Our target is the N4 gp14-like protein from Schitoviridae: MIFVFGSNKAGIHGAGAALYAKKHKGAKQGVGEGIVGNSYALPTKGFKIEEIPLLEIRNSVNRFIEVAEYWALRGAEFQVTRVGCGLGGKLDSDIAPMFRAAPDNCLFDEYWKPWLDTHDVKRRYWGTF

Our starting design is a 63-residue minibinder: SKITIIEEVMEEVKAEMAEDPELRNDDEKSLLRAYELAEARGIELTEEDYKLIIKFFVEYLSN

Predicted structure:
């Protein structure tokens, strides 16, 4: 599975899920967005590692969804962490709904169930940290 | 030139890292210091400037 983590635009993977991705999933310093190795960097902070507006994060999520849709046809799966939350400073209630349009090859943190599961749609989950 | 300024900034950050383990052990702090030094030398930090500084930072200081 491709490990999806919250990044800064500078691609300096210094803490949390970003540091884990650099150490274990092939993320590269200086690459702030996209697939590298067994990871996908999803920008949730700016060039100065500052918080950015939810609209900018939504745009990053939409770009990820397009990539995930492309790879769904090719059998790839994505392990989506709680991007932008925790050290990222955003609420799960603000970020998780952004992924409601994600394809079925995306697996989410179980903590996001309240926002992603509906009466008609059951998502897939990889677990939690 | 802007390139020369950025190269001098990287040498200065490298020298500071040699004397400061907190800076040396924190790539985010080191990057922020590089931006600060570039700004002090007259670089305005547009998006293109950020990308240029990041390129030099990765090449010189981050592995």
């Amino acid at each position: 599975m491709i490990f999806v983590f919250g990044s800064n635009k500078a691609g300096i993977h210094g803490a949390g899920a970003a540091l884990y991705a650099k150490k274990h999933k092939g993320a590269k310093q200086g690459v702030g967005e996209g697939i590298v190795g067994n990871s996908y960097a999803l920008p949730t902070k700016g060039f100065k590692i500052e918080e950015i507006p939810l609209l900018e994060i939504r745009n990053s999520v939409n770009r990820f969804i397009e990539v995930a849709e492309y790879w769904a046809l090719r059998g790839a799966e994505f392990q989506v962490t709680r991007v932008g939350c925790g050290l990222g400073g955003k609420l799960d209630s603000d970020i998780a709904p952004m992924f409601r349009a994600a394809p079925d090859n995306c697996l989410f943190d179980e903590y996001w169930k309240p926002w992603l599961d509906t009466h008609d749609v059951k998502r897939r989950y990889w677990g939690t940290f | 030139s802007k390139i020369t300024i950025i190269e001098e900034v990287m040498e200065e950050v490298k020298a500071e890292m040699a004397e400061d383990p907190e800076l040396r052990n924190d790539d985010e702090k080191s990057l922020l210091r590089a931006y600060e030094l570039a700004e002090a030398r007259g670089i305005e930090l547009t998006e293109e400037d950020y990308k240029l500084i990041i390129k030099f930072f990765v090449e010189y200081l981050s592995n």

The site is mostly loops, including target residues Ala10, Ile12, Gln29, Phe47, Lys48 and Ile49, and the binder meets it with its third and fourth helices. Every structure here is predicted, and every verdict on binding is computed from those structures rather than measured.

## Variant 1: E12Q/N25E/L37V

With E12Q/N25E/L37V, predicted affinity holds about level. None of these binder positions touches the target consistently, before or after, so the start remains the working design.

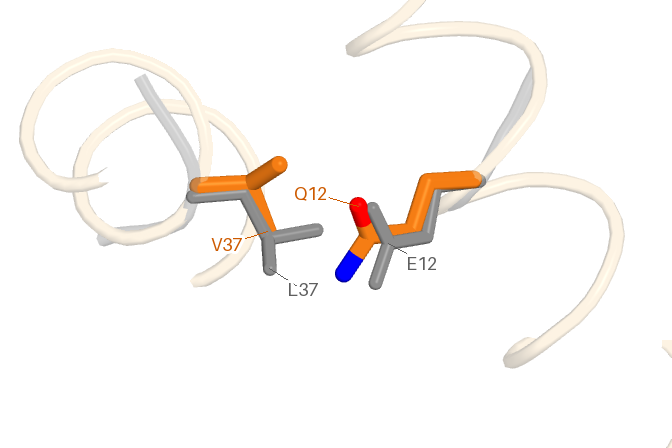
E12Q and L37V, with no target residue near enough to draw; close-ups show old side chains in gray, new ones in orange and target residues in blue. Here and below, any dashes link polar atoms that lie close in one sampled model; some don't hold up in repeat predictions, and the text doesn't count them.

## Variant 2: E28R/Y35I/K51E

With E28R/Y35I/K51E, modelled association deteriorates sharply, and no reliable pose emerges. In the working design, binder Glu28 rests against target Ile49, while binder Tyr35 and Lys51 flank target Phe47, the tyrosine hydrogen-bonding to its backbone. Reversing two charges and removing that ring may each do harm.

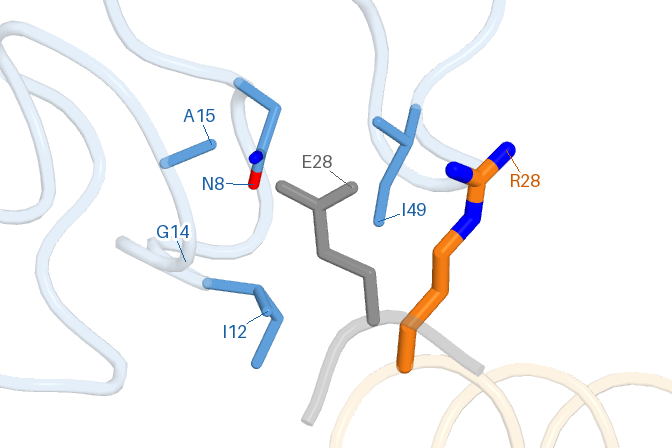
E28R beside target Ile12, Gly14 and Ile49.

## Variant 3: Y35F/E47D/S62P

One would expect Y35F/E47D/S62P to bind more weakly than the working design. Lacking a hydroxyl, binder Phe35 loses the hydrogen bond to target Phe47, and binder Pro62 loses serine's bond to target Gln29. A new salt bridge from binder Asp47 to target Lys48 apparently fails to compensate.

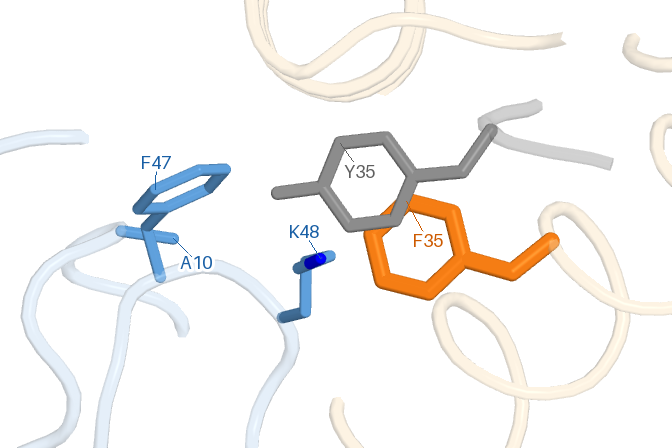
Y35F with target Ala10, Phe47 and Lys48.

## Variant 4: E28V/L32Y/I54V

If E28V/L32Y/I54V is made, predicted binding is far poorer, with no trustworthy placement of the binder. The original residues lie against target Ile49, Lys48 and the Ala10–Phe47 pair, respectively. Shrinking two side chains and enlarging another may spoil the fit, but we cannot apportion the blame.

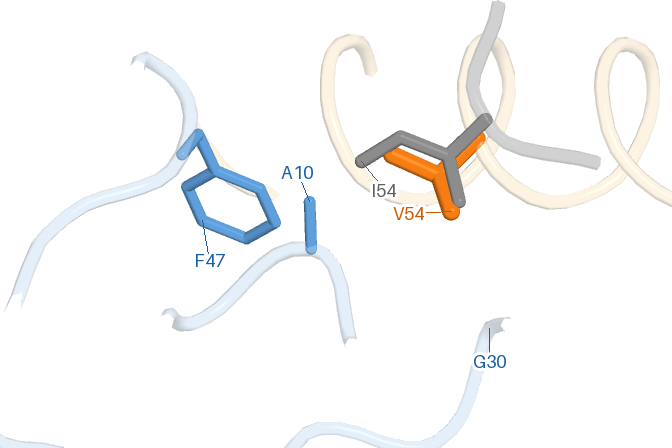
I54V near target Ala10, Gly30 and Phe47.

## Variant 5: Y50W

Next comes Y50W, which is computed to fall far below the working design. Binder Trp50 touches target Phe47 and Lys48 just as tyrosine does, and binder Glu39 even gains a salt bridge to Lys48. The contacts don't explain the drop; perhaps the larger ring fits awkwardly.

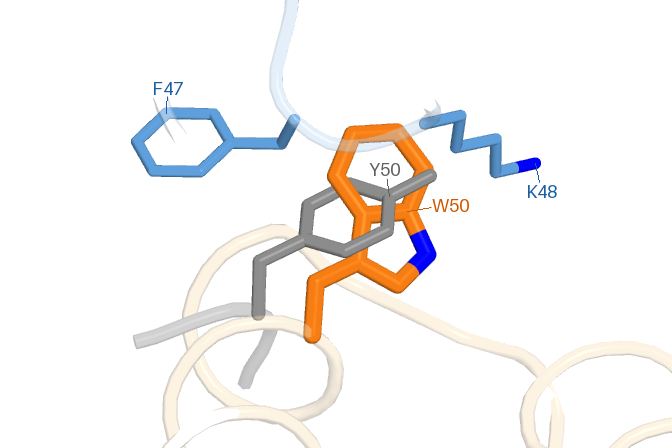
Y50W against target Phe47 and Lys48.

## Variant 6: I54M

The I54M variant is predicted to bind less strongly. Binder Ile54 nestles against target Ala10 and Phe47, whereas the longer methionine reaches toward Ile12, Gln29 and Gly30. Binder Ser62 also loses its hydrogen bond to Gln29. Despite gains elsewhere, compact isoleucine seems the better fit.

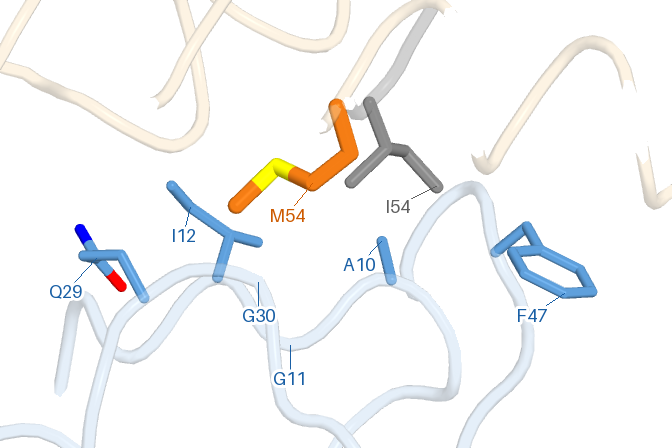
I54M among target Ala10, Ile12, Gln29, Gly30 and Phe47.

## Variant 7: D27I

As a result of D27I, predicted affinity falls steeply. Isoleucine touches target Ile12 but cannot replace aspartate's hydrogen bond to target Gln29. Binder Val58 and Ser62 also let go of Gln29, and binder Phe57 of Ile12, suggesting that Asp27 anchors this whole end of the interface.

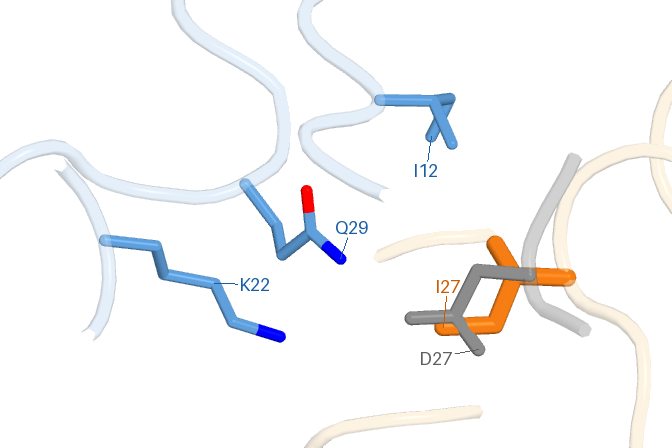
D27I with target Ile12, Lys22 and Gln29.

## Variant 8: L31Y

With L31Y, modelled association improves. Binder Leu31 reaches only target Ile12; tyrosine spans Ala10, Ile12 and Ile49 and hydrogen-bonds to the backbone of Phe47, a bond that binder Tyr35 gives up. A ring tipped with a hydroxyl seems well matched to a nonpolar patch beside exposed backbone. Binder Asn63 also gains a backbone hydrogen bond to target Lys22. This becomes the working design.

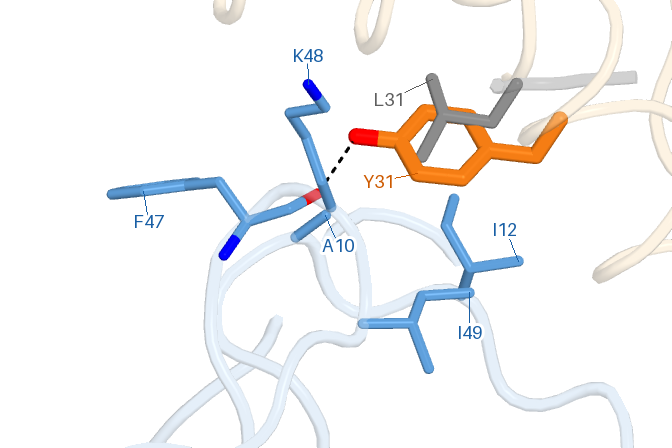
L31Y among target Ala10, Ile12, Phe47, Lys48 and Ile49.

## Variant 9: I5T/Y50M/E59K

One would expect I5T/Y50M/E59K to bind more tightly than the working design. Binder Met50 keeps tyrosine's contacts with target Phe47 and Lys48, and binder Glu47 regains contact with Phe47. Flexible methionine may settle more easily here, although the other substitutions, both off the interface, could contribute. All three are carried forward.

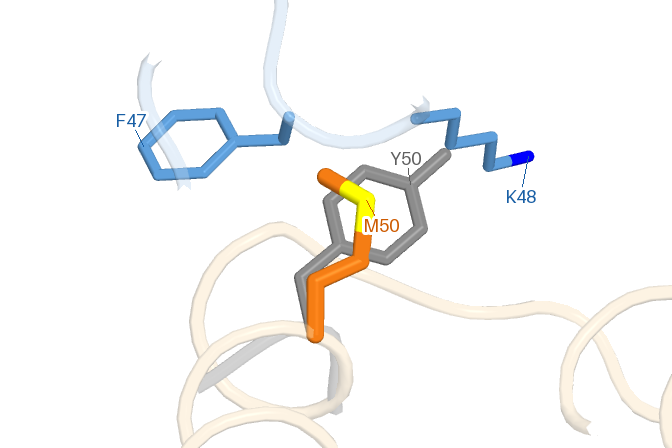
Y50M against target Phe47 and Lys48.

## Variant 10: M50F

If M50F is made, predicted binding is much poorer. Binder position 50 still meets target Phe47 and Lys48, so the contacts alone offer no explanation. Taken with the tryptophan result, this suggests that a slender, flexible chain suits the spot better than a rigid ring.

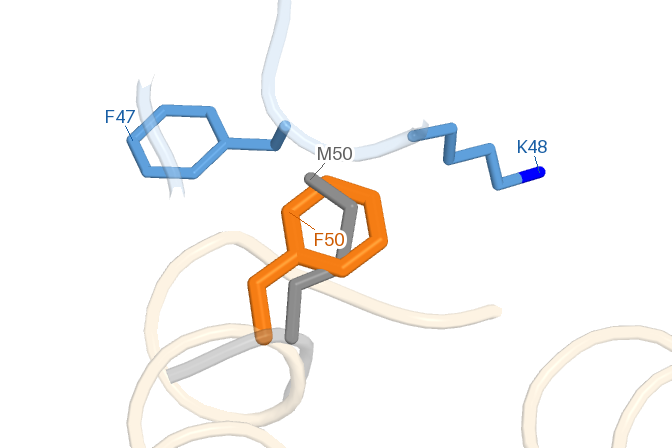
M50F against target Phe47 and Lys48.

## Variant 11: V9T/D49N/N63Q

Now consider V9T/D49N/N63Q, which is computed to underperform the working design by a wide margin. Binder positions 9 and 49 stay clear of the target, while Gln63 loses the backbone hydrogen bond to target Lys22. Glutamine has the same backbone as asparagine, so the binder's tail may have shifted.

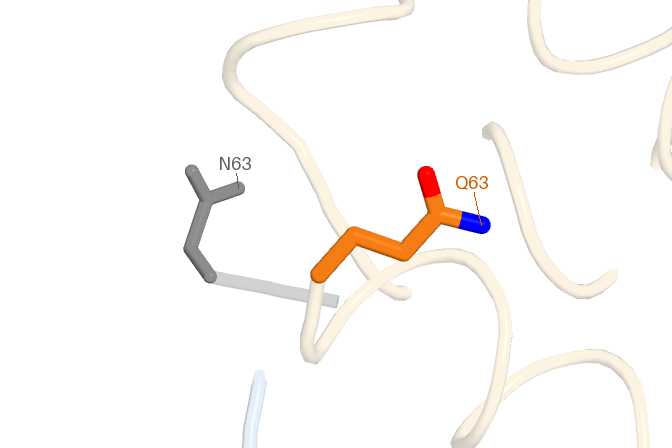
N63Q, with the old binder laid onto the new pose and no target residue near enough to draw.

## Variant 12: E7K/Y60N/N63Q

The E7K/Y60N/N63Q variant is predicted to bind far less strongly. Binder Gln63 only grazes target Lys22, and binder Met50 slips off target Lys48, although binder Ser62 regains its bond to target Gln29. Positions 7 and 60 make no lasting contact. N63Q is again a suspect, but it is never tested alone.

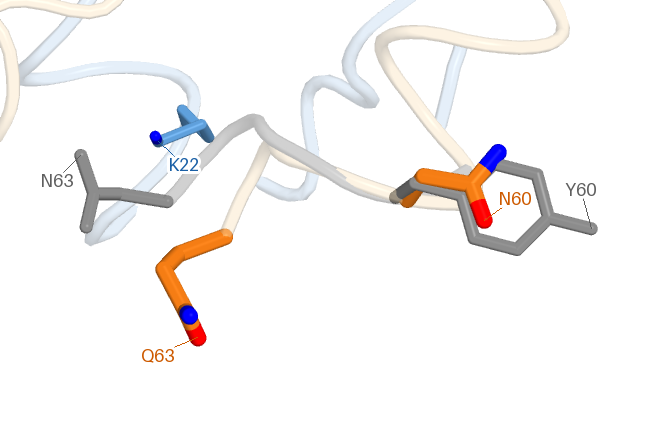
N63Q and Y60N, with target Lys22.

## Variant 13: D27E/E28K/L32M

As a result of D27E/E28K/L32M, predicted affinity drops sharply, and the model finds no dependable pose. In the working design, binder Asp27 forms a salt bridge with target Lys22 and a hydrogen bond with Gln29, while binder Glu28 and Leu32 flank target Ile49. Lengthening the acid or reversing its neighbour's charge could upset this arrangement.

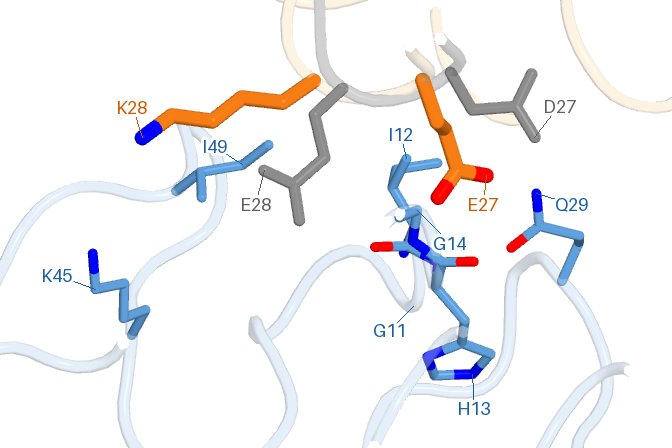
D27E and E28K laid onto the earlier design's pose, near target Ile12, Gly14, Gln29 and Ile49.

## Variant 14: S62A

With S62A, modelled association seems to hold. Binder Ser62 by now only brushes target Gln29, and alanine rests against it, so the hydroxyl appears dispensable in this setting. The working design keeps its serine.

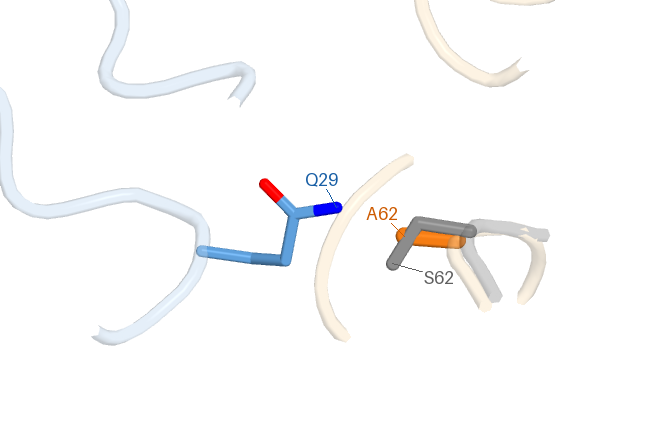
S62A beside target Gln29.

## Variant 15: D27L/E47I/F57Y

One would expect D27L/E47I/F57Y to bind far more weakly, and no convincing pose is found. Leucine cannot reproduce binder Asp27's polar links to target Lys22 and Gln29, echoing D27I. The other substitutions alter side chains that lie against target Phe47 and Ile12, and may add to the loss.

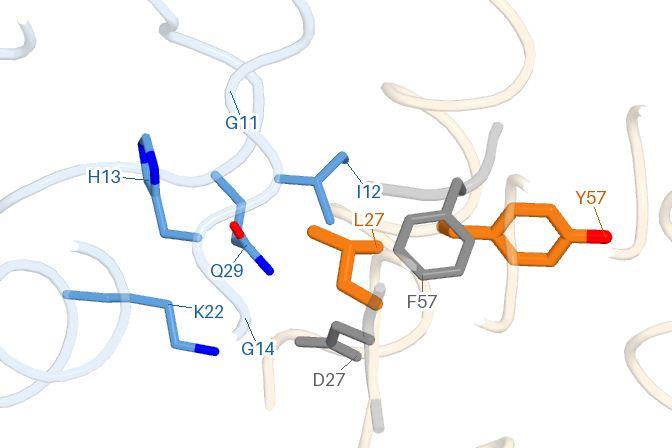
D27L and F57Y laid onto the earlier design's pose, near target Ile12, Lys22 and Gln29.

## Variant 16: Y31F/L32I/F57T

If Y31F/L32I/F57T is made, predicted binding is much poorer. Binder Phe31 keeps the nonpolar contacts but loses the hydrogen bond to target Phe47. Binder Ile32 no longer reaches target Lys48, and the small Thr57 scarcely meets target Ile12. With so much lost together, we cannot isolate the hydroxyl's worth.

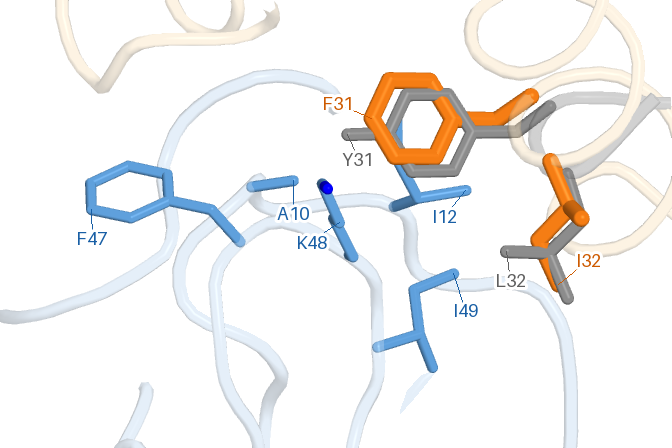
Y31F and L32I with target Ala10, Ile12, Phe47, Lys48 and Ile49.

## Variant 17: Y31L/E47K/V58A

Turning to Y31L/E47K/V58A, the binder is computed to fall well short of the working design. Binder Lys47 and Ala58 still touch target Phe47 and Gln29, respectively, but binder Leu31 retreats to target Ile12 alone. Binder Tyr35 resumes the backbone bond to Phe47, which apparently cannot make up for the lost coverage.

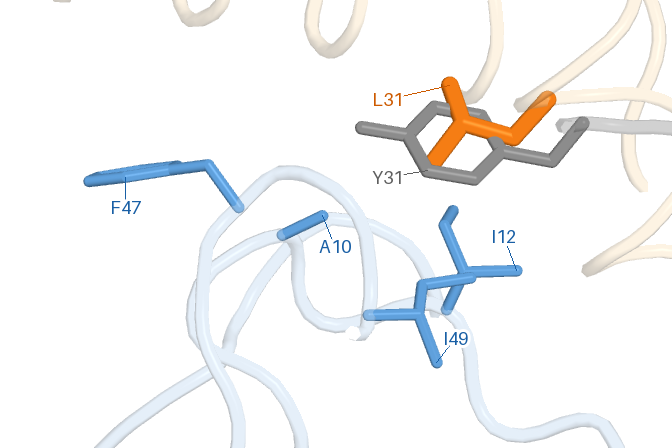
Y31L near target Ala10, Ile12, Phe47 and Ile49.

## Variant 18: K29L/Y31L/M50Y

The K29L/Y31L/M50Y variant is predicted to bind much less strongly. Binder position 29 stays off the interface, while 31 and 50 revert to their starting residues. Leu31 again reaches only target Ile12, and binder Asp27 loses its salt bridge to target Lys22. This fits the idea that the reversions undo the earlier gains.

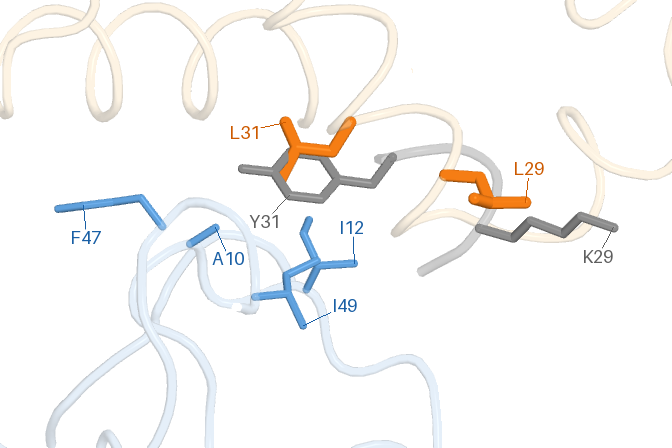
Y31L and K29L, with target Ala10, Ile12, Phe47 and Ile49.

## What this target wants

The best design overall is variant 9, which carries I5T/L31Y/Y50M/E59K. It has a confidently modelled interface and is predicted to bind far better than the start.

Its sequence is: SKITTIEEVMEEVKAEMAEDPELRNDDEKSYLRAYELAEARGIELTEEDMKLIIKFFVKYLSN

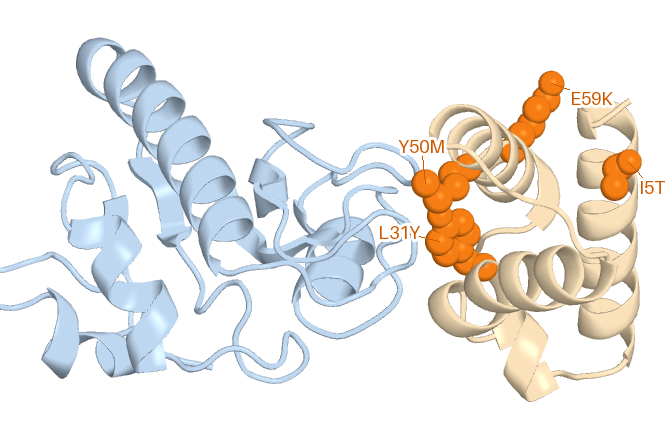
The final complex, with the target in pale blue, the binder in pale orange and the side chains that differ from the start as orange spheres.

The predictions favor tyrosine at binder position 31, covering target Ala10, Ile12 and Ile49 while hydrogen-bonding to the backbone of Phe47. They favor aspartate at 27, facing target Lys22 and Gln29. Around target Phe47, they prefer flexible methionine at 50 and compact isoleucine at 54.

Binder Glu28, Leu32, Tyr35, Glu47, Phe57, Val58 and Asn63 complete the interface. They change only alongside other substitutions, so keeping them is prudent, though their individual worth is uncertain. Position 62 tolerates alanine.

The predictions argue against a hydrophobic residue at 27, a return to leucine at 31, phenylalanine or tryptophan at 50, and methionine at 54. At these positions, simply touching the target seems to matter less than matching its shape and satisfying its polar groups.